Antibody substitutions against a BrnT family toxin

The target is a bacterial BrnT family toxin: MKFEWDTKKEKSNIKKHEVSFEQAAYVFSDAYSLTLFDEEHSEDEDRWILLGKSLNEILLVVVHTFRDKDGIEIVRIISARNATKKEQKIYNERCPL

The starting antibody Fv, with its heavy (H:) and light (L:) chains each numbered sequentially: VH: QVQLVQSGAEVKKPGASVKVSCKAFGYTFTNYDIHWVRQAPGQGLEWVGWISPDNGRTNYAQKFQGRVTMTRDTSISTAYMELSRLRSDDTAVYYCARILFTADGPTGLAYWGQGTMVTVSS VL: DIQMTQSPSSVSASVGDRVTIACRASQSIDDDLNWYQQRPGKAPQLLIYAASTLLSGVPSRFSGSGSGTDFTLTINSLQPEDFATYYCQQDYYDTSTFGGGTKLEIK

Predicted complex (target, then binder):
Amino acid sequence: MKFEWDTKKEKSNIKKHEVSFEQAAYVFSDAYSLTLFDEEHSEDEDRWILLGKSLNEILLVVVHTFRDKDGIEIVRIISARNATKKEQKIYNERCPL
Amino acid sequence: QVQLVQSGAEVKKPGASVKVSCKAFGYTFTNYDIHWVRQAPGQGLEWVGWISPDNGRTNYAQKFQGRVTMTRDTSISTAYMELSRLRSDDTAVYYCARILFTADGPTGLAYWGQGTMVTVSS
Amino acid sequence: DIQMTQSPSSVSASVGDRVTIACRASQSIDDDLNWYQQRPGKAPQLLIYAASTLLSGVPSRFSGSGSGTDFTLTINSLQPEDFATYYCQQDYYDTSTFGGGTKLEIK
């Protein structure tokens, strides 16, 4: 899986949410992650919401799109933040045990 | 397009049970909670509970605890609500509804079934 | 259970009027409040979520405000299609409760 992002957006995201897009990329490896279509913000390009855990067991919400670059599908990360309590509940509902 | 299609109207006697179905179209059924909401004639909306179709976990309003059972069949993308020991004041339209999930998180009930009238009379 | 108190229970108003509907929670629910419109014989329709965010396609004359326990739906310059019943709903954490509703009638 290959990733891309705007470095200016990452800097803004770190300032606002204290989450890097490198941390966000690890969420794509969470087997219990939930991927949802963003039904309100997909005007120009389909946007997806990924709810899952990063390396340090921190639950994140990652907004991303898919891009095709030279025949290769690339994940473009748009934003990332810590999950809310409601999102934590939804994630926990999916976990076994 | 997201669509929720419910089973038809039911007439029941007091003490019986009713099971209402809600078939989902146009999205991944297991990814979103289904809520059940009822409305007695001329009255307001009353939340009954939700089911998570992924694993079948439920949460019911206290008023319905012990009388309501929510289930699902993921093979046909269908949620069910069963209400037992019916009384005349259970006469209502029963709706299923799906949450909206945005970049800002889970929120209101954006998609509603057409409603199922359940009439409880002797 | 979190109780939701909605007021007034009914409002009589004219096209062009500004109407305000209040909703109060029995405890803080942060901004986990939604507003619905329901026309007779129809399922409810979501207007506003997270206290103040308009669902796409909802006219800008609708607005929501508040946080914590006190919330307001405002309709600026009422249109004929706005005469309906309005409900607030809390979705704080893992439960939900609706307000009693406000019927908006044409004067």

All structures and binding effects here are computed predictions, not laboratory measurements.

1. Is the variant with H:phenylalanine 101 to serine and L:tyrosine 49 to arginine predicted to bind more tightly or more loosely than the starting design? H:Phe101 rests against target Leu36 and Ile49, while L:Tyr49 grazes target Glu40. More loosely, by prediction, so the start remains the running best. No reliable pose emerges. Serine probably leaves a hydrophobic patch uncovered, though either substitution could be responsible.

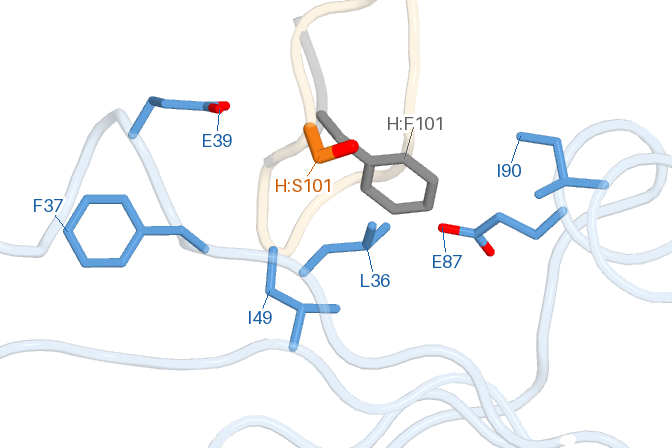
H:phenylalanine 101 to serine, with the old side chain gray, the new one orange and target residues, including Leu36 and Ile49, blue. Each close-up shows one of several predicted models, with close polar atoms joined by dashes; the discussion ignores those that don't recur across predictions.

2. What is the likely effect of H:phenylalanine 101 to lysine with H:alanine 103 to tryptophan? H:Phe101 covers target Leu36 and Ile49, and the H:Ala103 backbone hydrogen-bonds to target Arg81. A large loss in binding is predicted. The new contacts are uncertain, but a charge would suit that hydrophobic patch poorly, and tryptophan may crowd the loop.

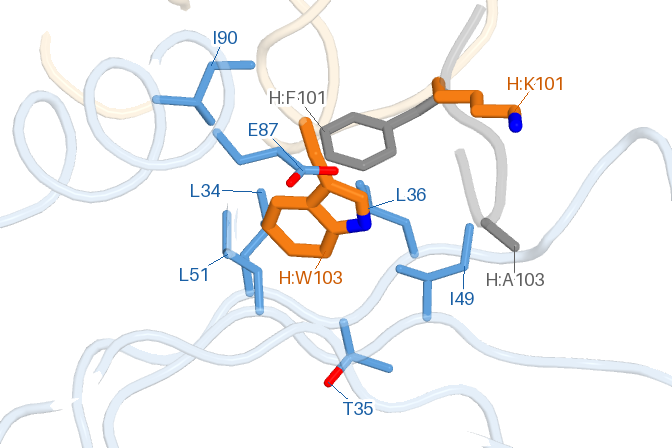
H:phenylalanine 101 to lysine and H:alanine 103 to tryptophan, overlaid on the earlier pose near target Leu36, Ile49 and Ile90.

3. Does H:asparagine 31 to tryptophan leave predicted binding unchanged? In CDR-H1, H:Asn31 lies against target Leu34 and Leu36 and hydrogen-bonds to the target Thr35 backbone. No, predicted binding falls sharply. The variant cannot be placed with confidence, but this lone substitution suggests that a site so near the target backbone has little room for a large ring.

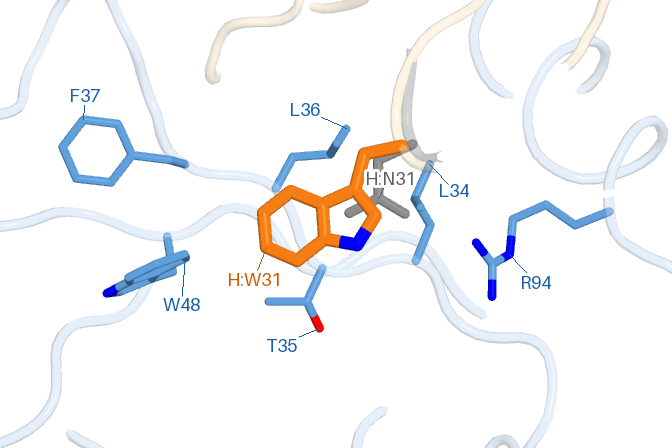
H:asparagine 31 to tryptophan beside target Leu34, Thr35 and Leu36.

4. Would passing over H:tyrosine 32 to lysine with L:aspartate 91 to glutamate mean missing a better predicted binder? H:Tyr32 contacts target Leu36, and L:Asp91 forms a salt bridge with target Lys86. No, computed binding declines. With no dependable pose, the cause is open: lysine gives up a flat packing surface, and the longer glutamate may misplace its charge.

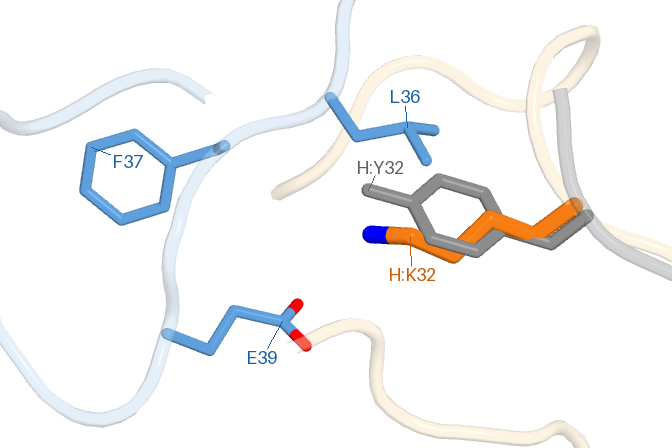
H:tyrosine 32 to lysine beside target Leu36, Phe37 and Glu39.

5. Are H:alanine 103 to glycine and H:glycine 105 to valine expected to tighten or loosen binding? In CDR-H3, H:Ala103 bonds through its backbone to target Arg81, while H:Gly105 brushes target Arg81 and Glu87. They are predicted to loosen it greatly, leaving the pose unresolved. Both may disturb the loop's shape, since glycine adds flexibility and branched valine resists turns that glycine makes easily.

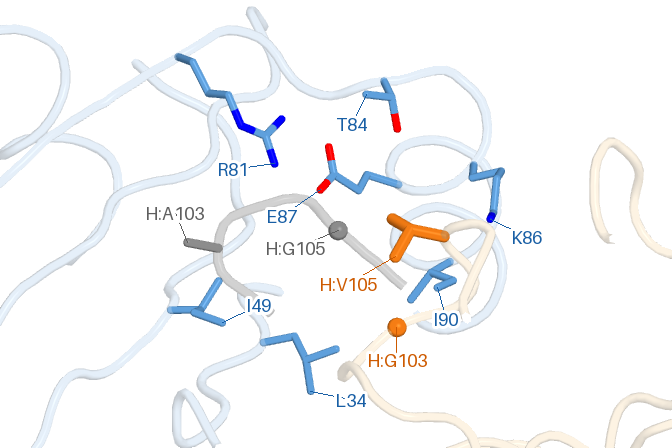
H:alanine 103 to glycine and H:glycine 105 to valine, overlaid on the earlier pose near target Arg81 and Glu87.

6. What is likely to follow from H:asparagine 31 to phenylalanine with L:aspartate 91 to arginine? H:Asn31 meets target Leu34, Thr35 and Leu36, and L:Asp91 pairs with target Lys86. A steep drop in binding is expected. No trustworthy structure results, but the ring may crowd H:31, while arginine would turn attraction to target Lys86 into repulsion.

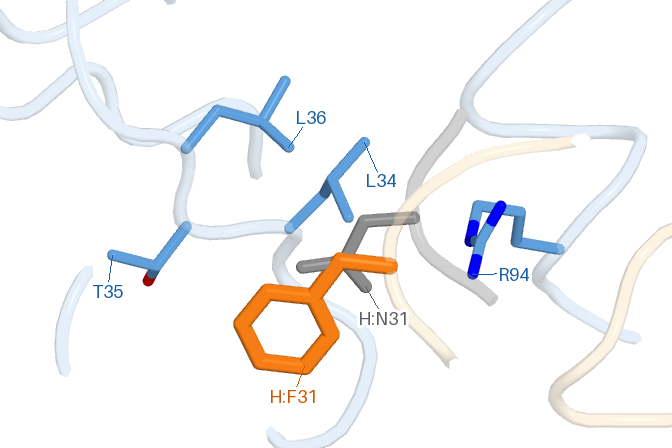
H:asparagine 31 to phenylalanine beside target Leu34, Thr35 and Leu36.

7. Is modelled binding unchanged by H:asparagine 31 to tryptophan with H:threonine 107 to glutamate? H:Asn31 sits on the target strand from Leu34 to Leu36, and H:Thr107 only skims target Lys86. No, modelled binding goes far down. The pose is again uncertain. Tryptophan alone does comparable harm in trial 3, so this says little about the glutamate.

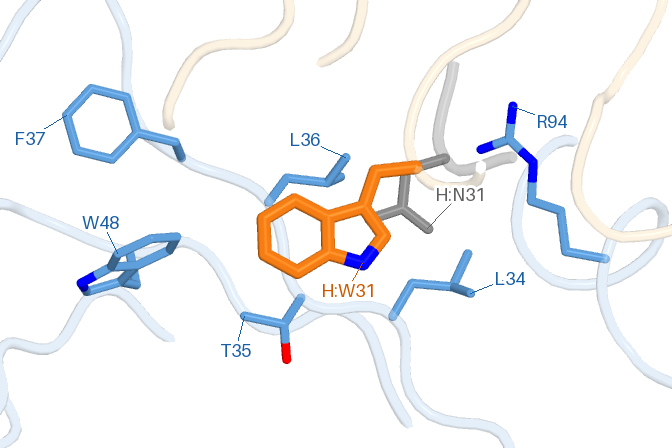
H:asparagine 31 to tryptophan near target Thr35, Leu36 and Trp48.

8. Would skipping H:threonine 28 to serine with H:asparagine 31 to serine mean missing a better predicted binder? H:Thr28 has no lasting target contact, whereas H:Asn31 engages target Leu34, Thr35 and Leu36. No, predicted binding is about the same, and the start stays the running best. H:Ser28 also makes no lasting contact, H:Ser31 only grazes that strand and target Arg94, and L:Tyr93 gains contact with target Lys85. The asparagine's hydrogen bond thus seems dispensable, pointing to bulk as the trouble with rings here.

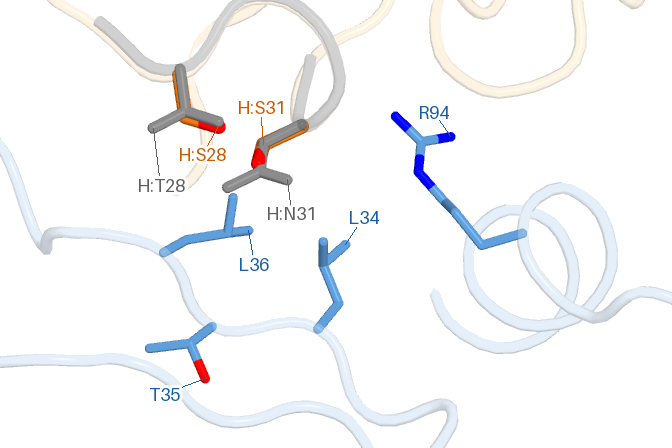
H:threonine 28 to serine and H:asparagine 31 to serine, with target Leu34, Thr35, Leu36 and Arg94.

9. Is computed binding tighter or looser with H:serine 52 to valine and H:leucine 100 to histidine? H:Ser52, in CDR-H2, just reaches target Glu93, and H:Leu100, in CDR-H3, leans on target Glu40. Tighter, by prediction, and this becomes the running best. H:Val52 nestles against target Glu93 and Arg94, while H:His100 contacts and hydrogen-bonds to target Glu39. Elsewhere, among other shifts, the L:Tyr92 backbone gains a bond to target Lys89 and the H:Pro106 backbone loses one to target Lys86. Valine plausibly fills space beside the helix and histidine suits the acidic loop, but their shares cannot be separated.

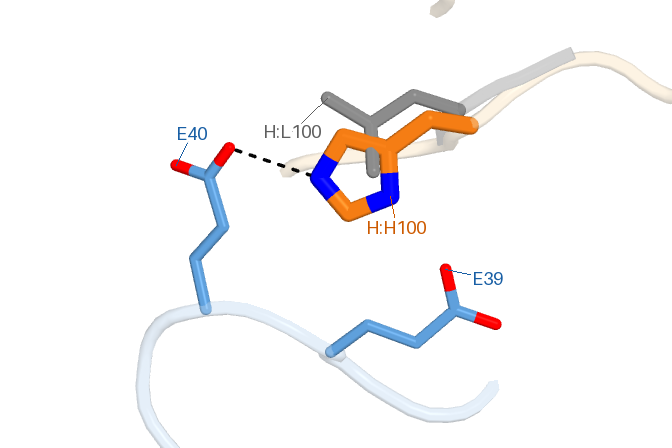
H:leucine 100 to histidine beside target Glu39 and Glu40.

10. What is the likely effect of H:arginine 57 to leucine with L:tyrosine 92 to proline? H:Arg57 hydrogen-bonds to the target backbone at Asn92, Glu93 and Cys95, and the L:Tyr92 backbone bonds to target Lys89. A loss in binding is predicted. H:Leu57 merely brushes target Glu93, and L:Pro92 holds no steady contact. The missing bonds probably matter: neither leucine's side chain nor proline's backbone can donate one.

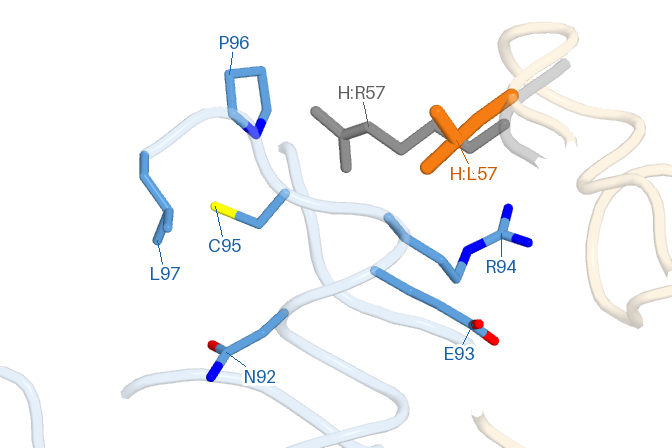
H:arginine 57 to leucine beside target Asn92, Glu93 and Cys95.

11. Do H:asparagine 31 to tryptophan and H:histidine 100 to asparagine leave computed binding unchanged? H:Asn31 now touches target Leu34 and bonds to target Thr35 and Arg94, while H:His100 holds target Glu39. No, computed binding drops heavily. H:Trp31 lies against target Leu36 and Trp48 without either bond. H:Asn100 keeps the bond to target Glu39 but not the packing, and H:Phe101 loses target Ile49 and Glu87. Tryptophan may be pushing the neighbouring loops out of place.

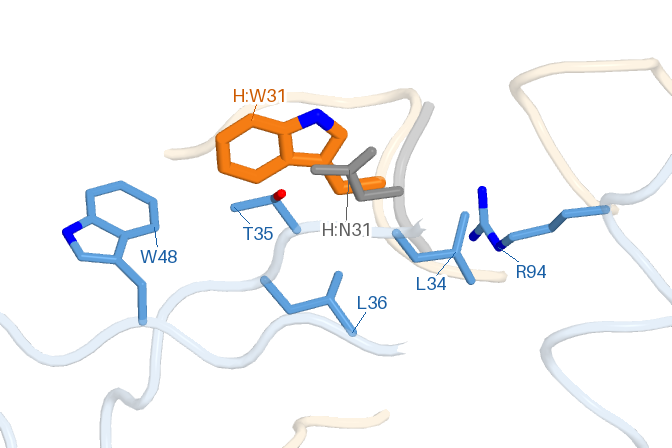
H:asparagine 31 to tryptophan among target Leu34, Leu36, Trp48 and Arg94.

12. Would leaving out H:tyrosine 32 to histidine mean missing a better predicted binder? H:Tyr32, in CDR-H1, rests on target Leu36. Yes, it is predicted to bind better and becomes the running best. H:His32 rests on the same leucine, while H:Phe101 loses contact with target Ile49. These contacts do not explain the gain, though a smaller ring may fit more easily.

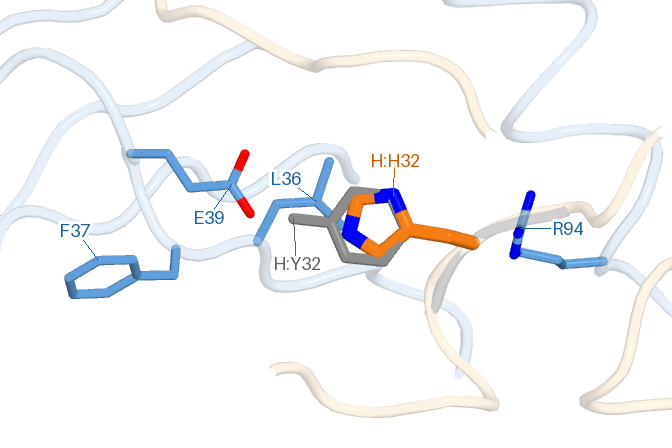
H:tyrosine 32 to histidine beside target Leu36, Phe37 and Glu39.

13. Is the variant with H:asparagine 31 to phenylalanine and H:asparagine 55 to tyrosine predicted to bind more tightly or more loosely than the running best? The asparagines hydrogen-bond to the target backbone at Thr35 and Glu93, respectively. Much more loosely, by prediction. H:Phe31 presses on target Thr35 and keeps its backbone bond to target Arg94, while H:Tyr55 lies against target Arg94 and Pro96. Both bonds to the target backbone vanish, and the rings' packing apparently cannot repay that loss and their bulk.

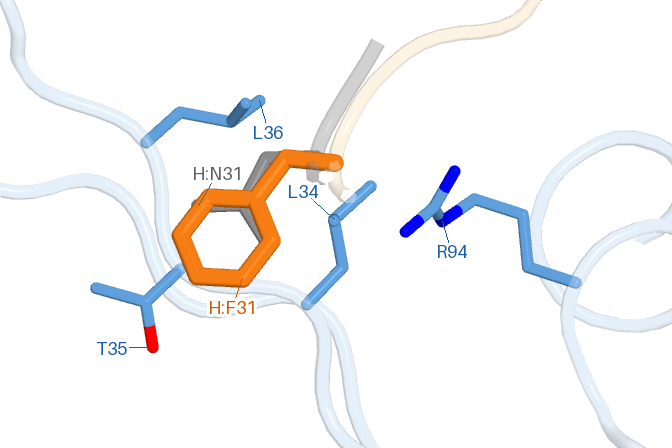
H:asparagine 31 to phenylalanine near target Leu34, Thr35 and Arg94.

14. What should be expected of H:asparagine 31 to aspartate with H:histidine 100 to isoleucine? H:Asn31 bonds to target Thr35 and Arg94, and H:His100 now bonds to target Glu39 and Glu40. Weaker binding is predicted. H:Asp31 touches target Leu36 and retains only the Arg94 bond. H:Ile100 scarcely reaches the glutamates, and H:Tyr111 loses its bond to target Glu39, although H:Phe101 and H:Thr102 gain packing. Removing a side-chain hydrogen-bond donor at both sites is a plausible cause.

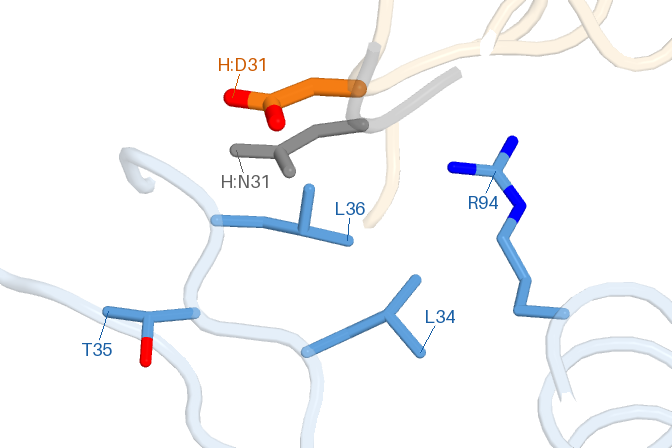
H:asparagine 31 to aspartate beside target Thr35, Leu36 and Arg94.

15. Does modelled binding stay the same with H:arginine 57 to methionine and H:threonine 102 to histidine? H:Arg57 bonds to the target backbone at Asn92, Glu93 and Cys95 and touches target Leu97, while H:Thr102 grazes target Glu40 and Ile49. No, predicted binding goes down. H:His102 contacts and hydrogen-bonds to target Glu40, but H:Met57 only leans on target Glu93. As in trial 10, losing arginine's hold on the helix end is the likely cost, though neither trial isolates it.

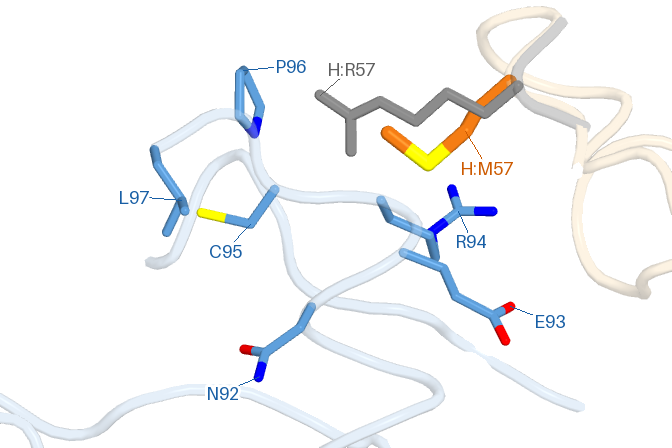
H:arginine 57 to methionine beside target Asn92, Glu93, Cys95 and Leu97.

16. Would passing over H:histidine 100 to arginine with H:threonine 107 to glutamate mean missing a better predicted binder? H:His100 bonds to target Glu39 and Glu40, while H:Thr107 now has no steady contact. Yes, modelled binding improves, making this the running best. H:Arg100 lies along target Glu39 and bonds to its backbone. The H:Phe101 backbone gains bonds to that glutamate, H:Thr102 settles against target Glu40, and L:Asp32 loses its packing against target Lys86. H:Glu107 sits near the like charge of target Glu40, so arginine seems the likelier contributor, although it is not tested alone.

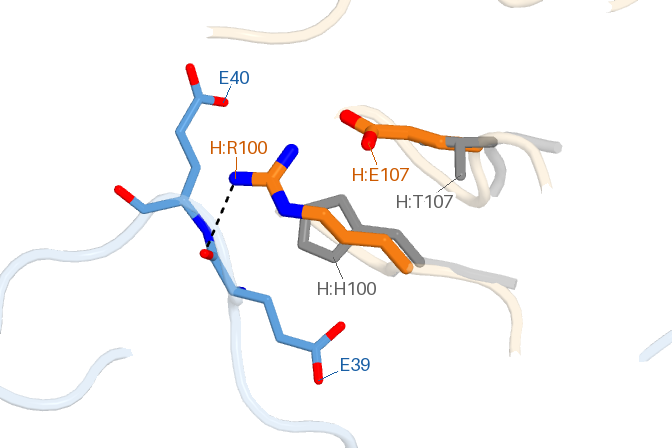
H:histidine 100 to arginine and H:threonine 107 to glutamate beside target Glu39 and Glu40.

The overall best comes from trial 16, carries H:His32, H:Val52, H:Arg100 and H:Glu107, and is predicted to bind far better than the start: VH: QVQLVQSGAEVKKPGASVKVSCKAFGYTFTNHDIHWVRQAPGQGLEWVGWIVPDNGRTNYAQKFQGRVTMTRDTSISTAYMELSRLRSDDTAVYYCARIRFTADGPEGLAYWGQGTMVTVSS VL: DIQMTQSPSSVSASVGDRVTIACRASQSIDDDLNWYQQRPGKAPQLLIYAASTLLSGVPSRFSGSGSGTDFTLTINSLQPEDFATYYCQQDYYDTSTFGGGTKLEIK

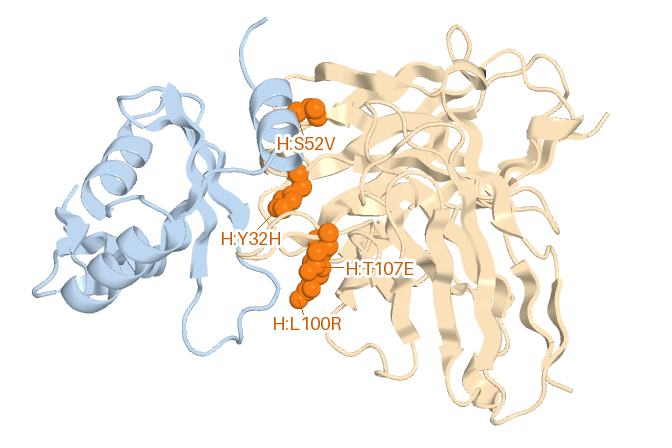
The whole final complex, with the target pale blue, the binder pale orange and side chains that differ from the start as orange spheres.

At the target's acidic Glu39 and Glu40 loop, the predictions favor a hydrogen-bond donor at H:100, arginine or histidine, alongside the H:Arg98 salt bridge. Along the target strand from Leu34 to Leu36, they favor a small neutral asparagine or serine at H:31, histidine at H:32 and hydrophobic phenylalanine at H:101. At the target's last helix, they favor compact valine at H:52, H:Asn55 and H:Arg57 bonding to the backbone, and L:Asp32 and L:Asp91 facing target Lys86.

They most clearly disfavor large rings at H:31. On the weaker evidence of paired substitutions, they also disfavor serine or lysine at H:101, hydrophobic replacements for H:Arg57, added bulk at H:103 or H:105, and a positive charge at L:91.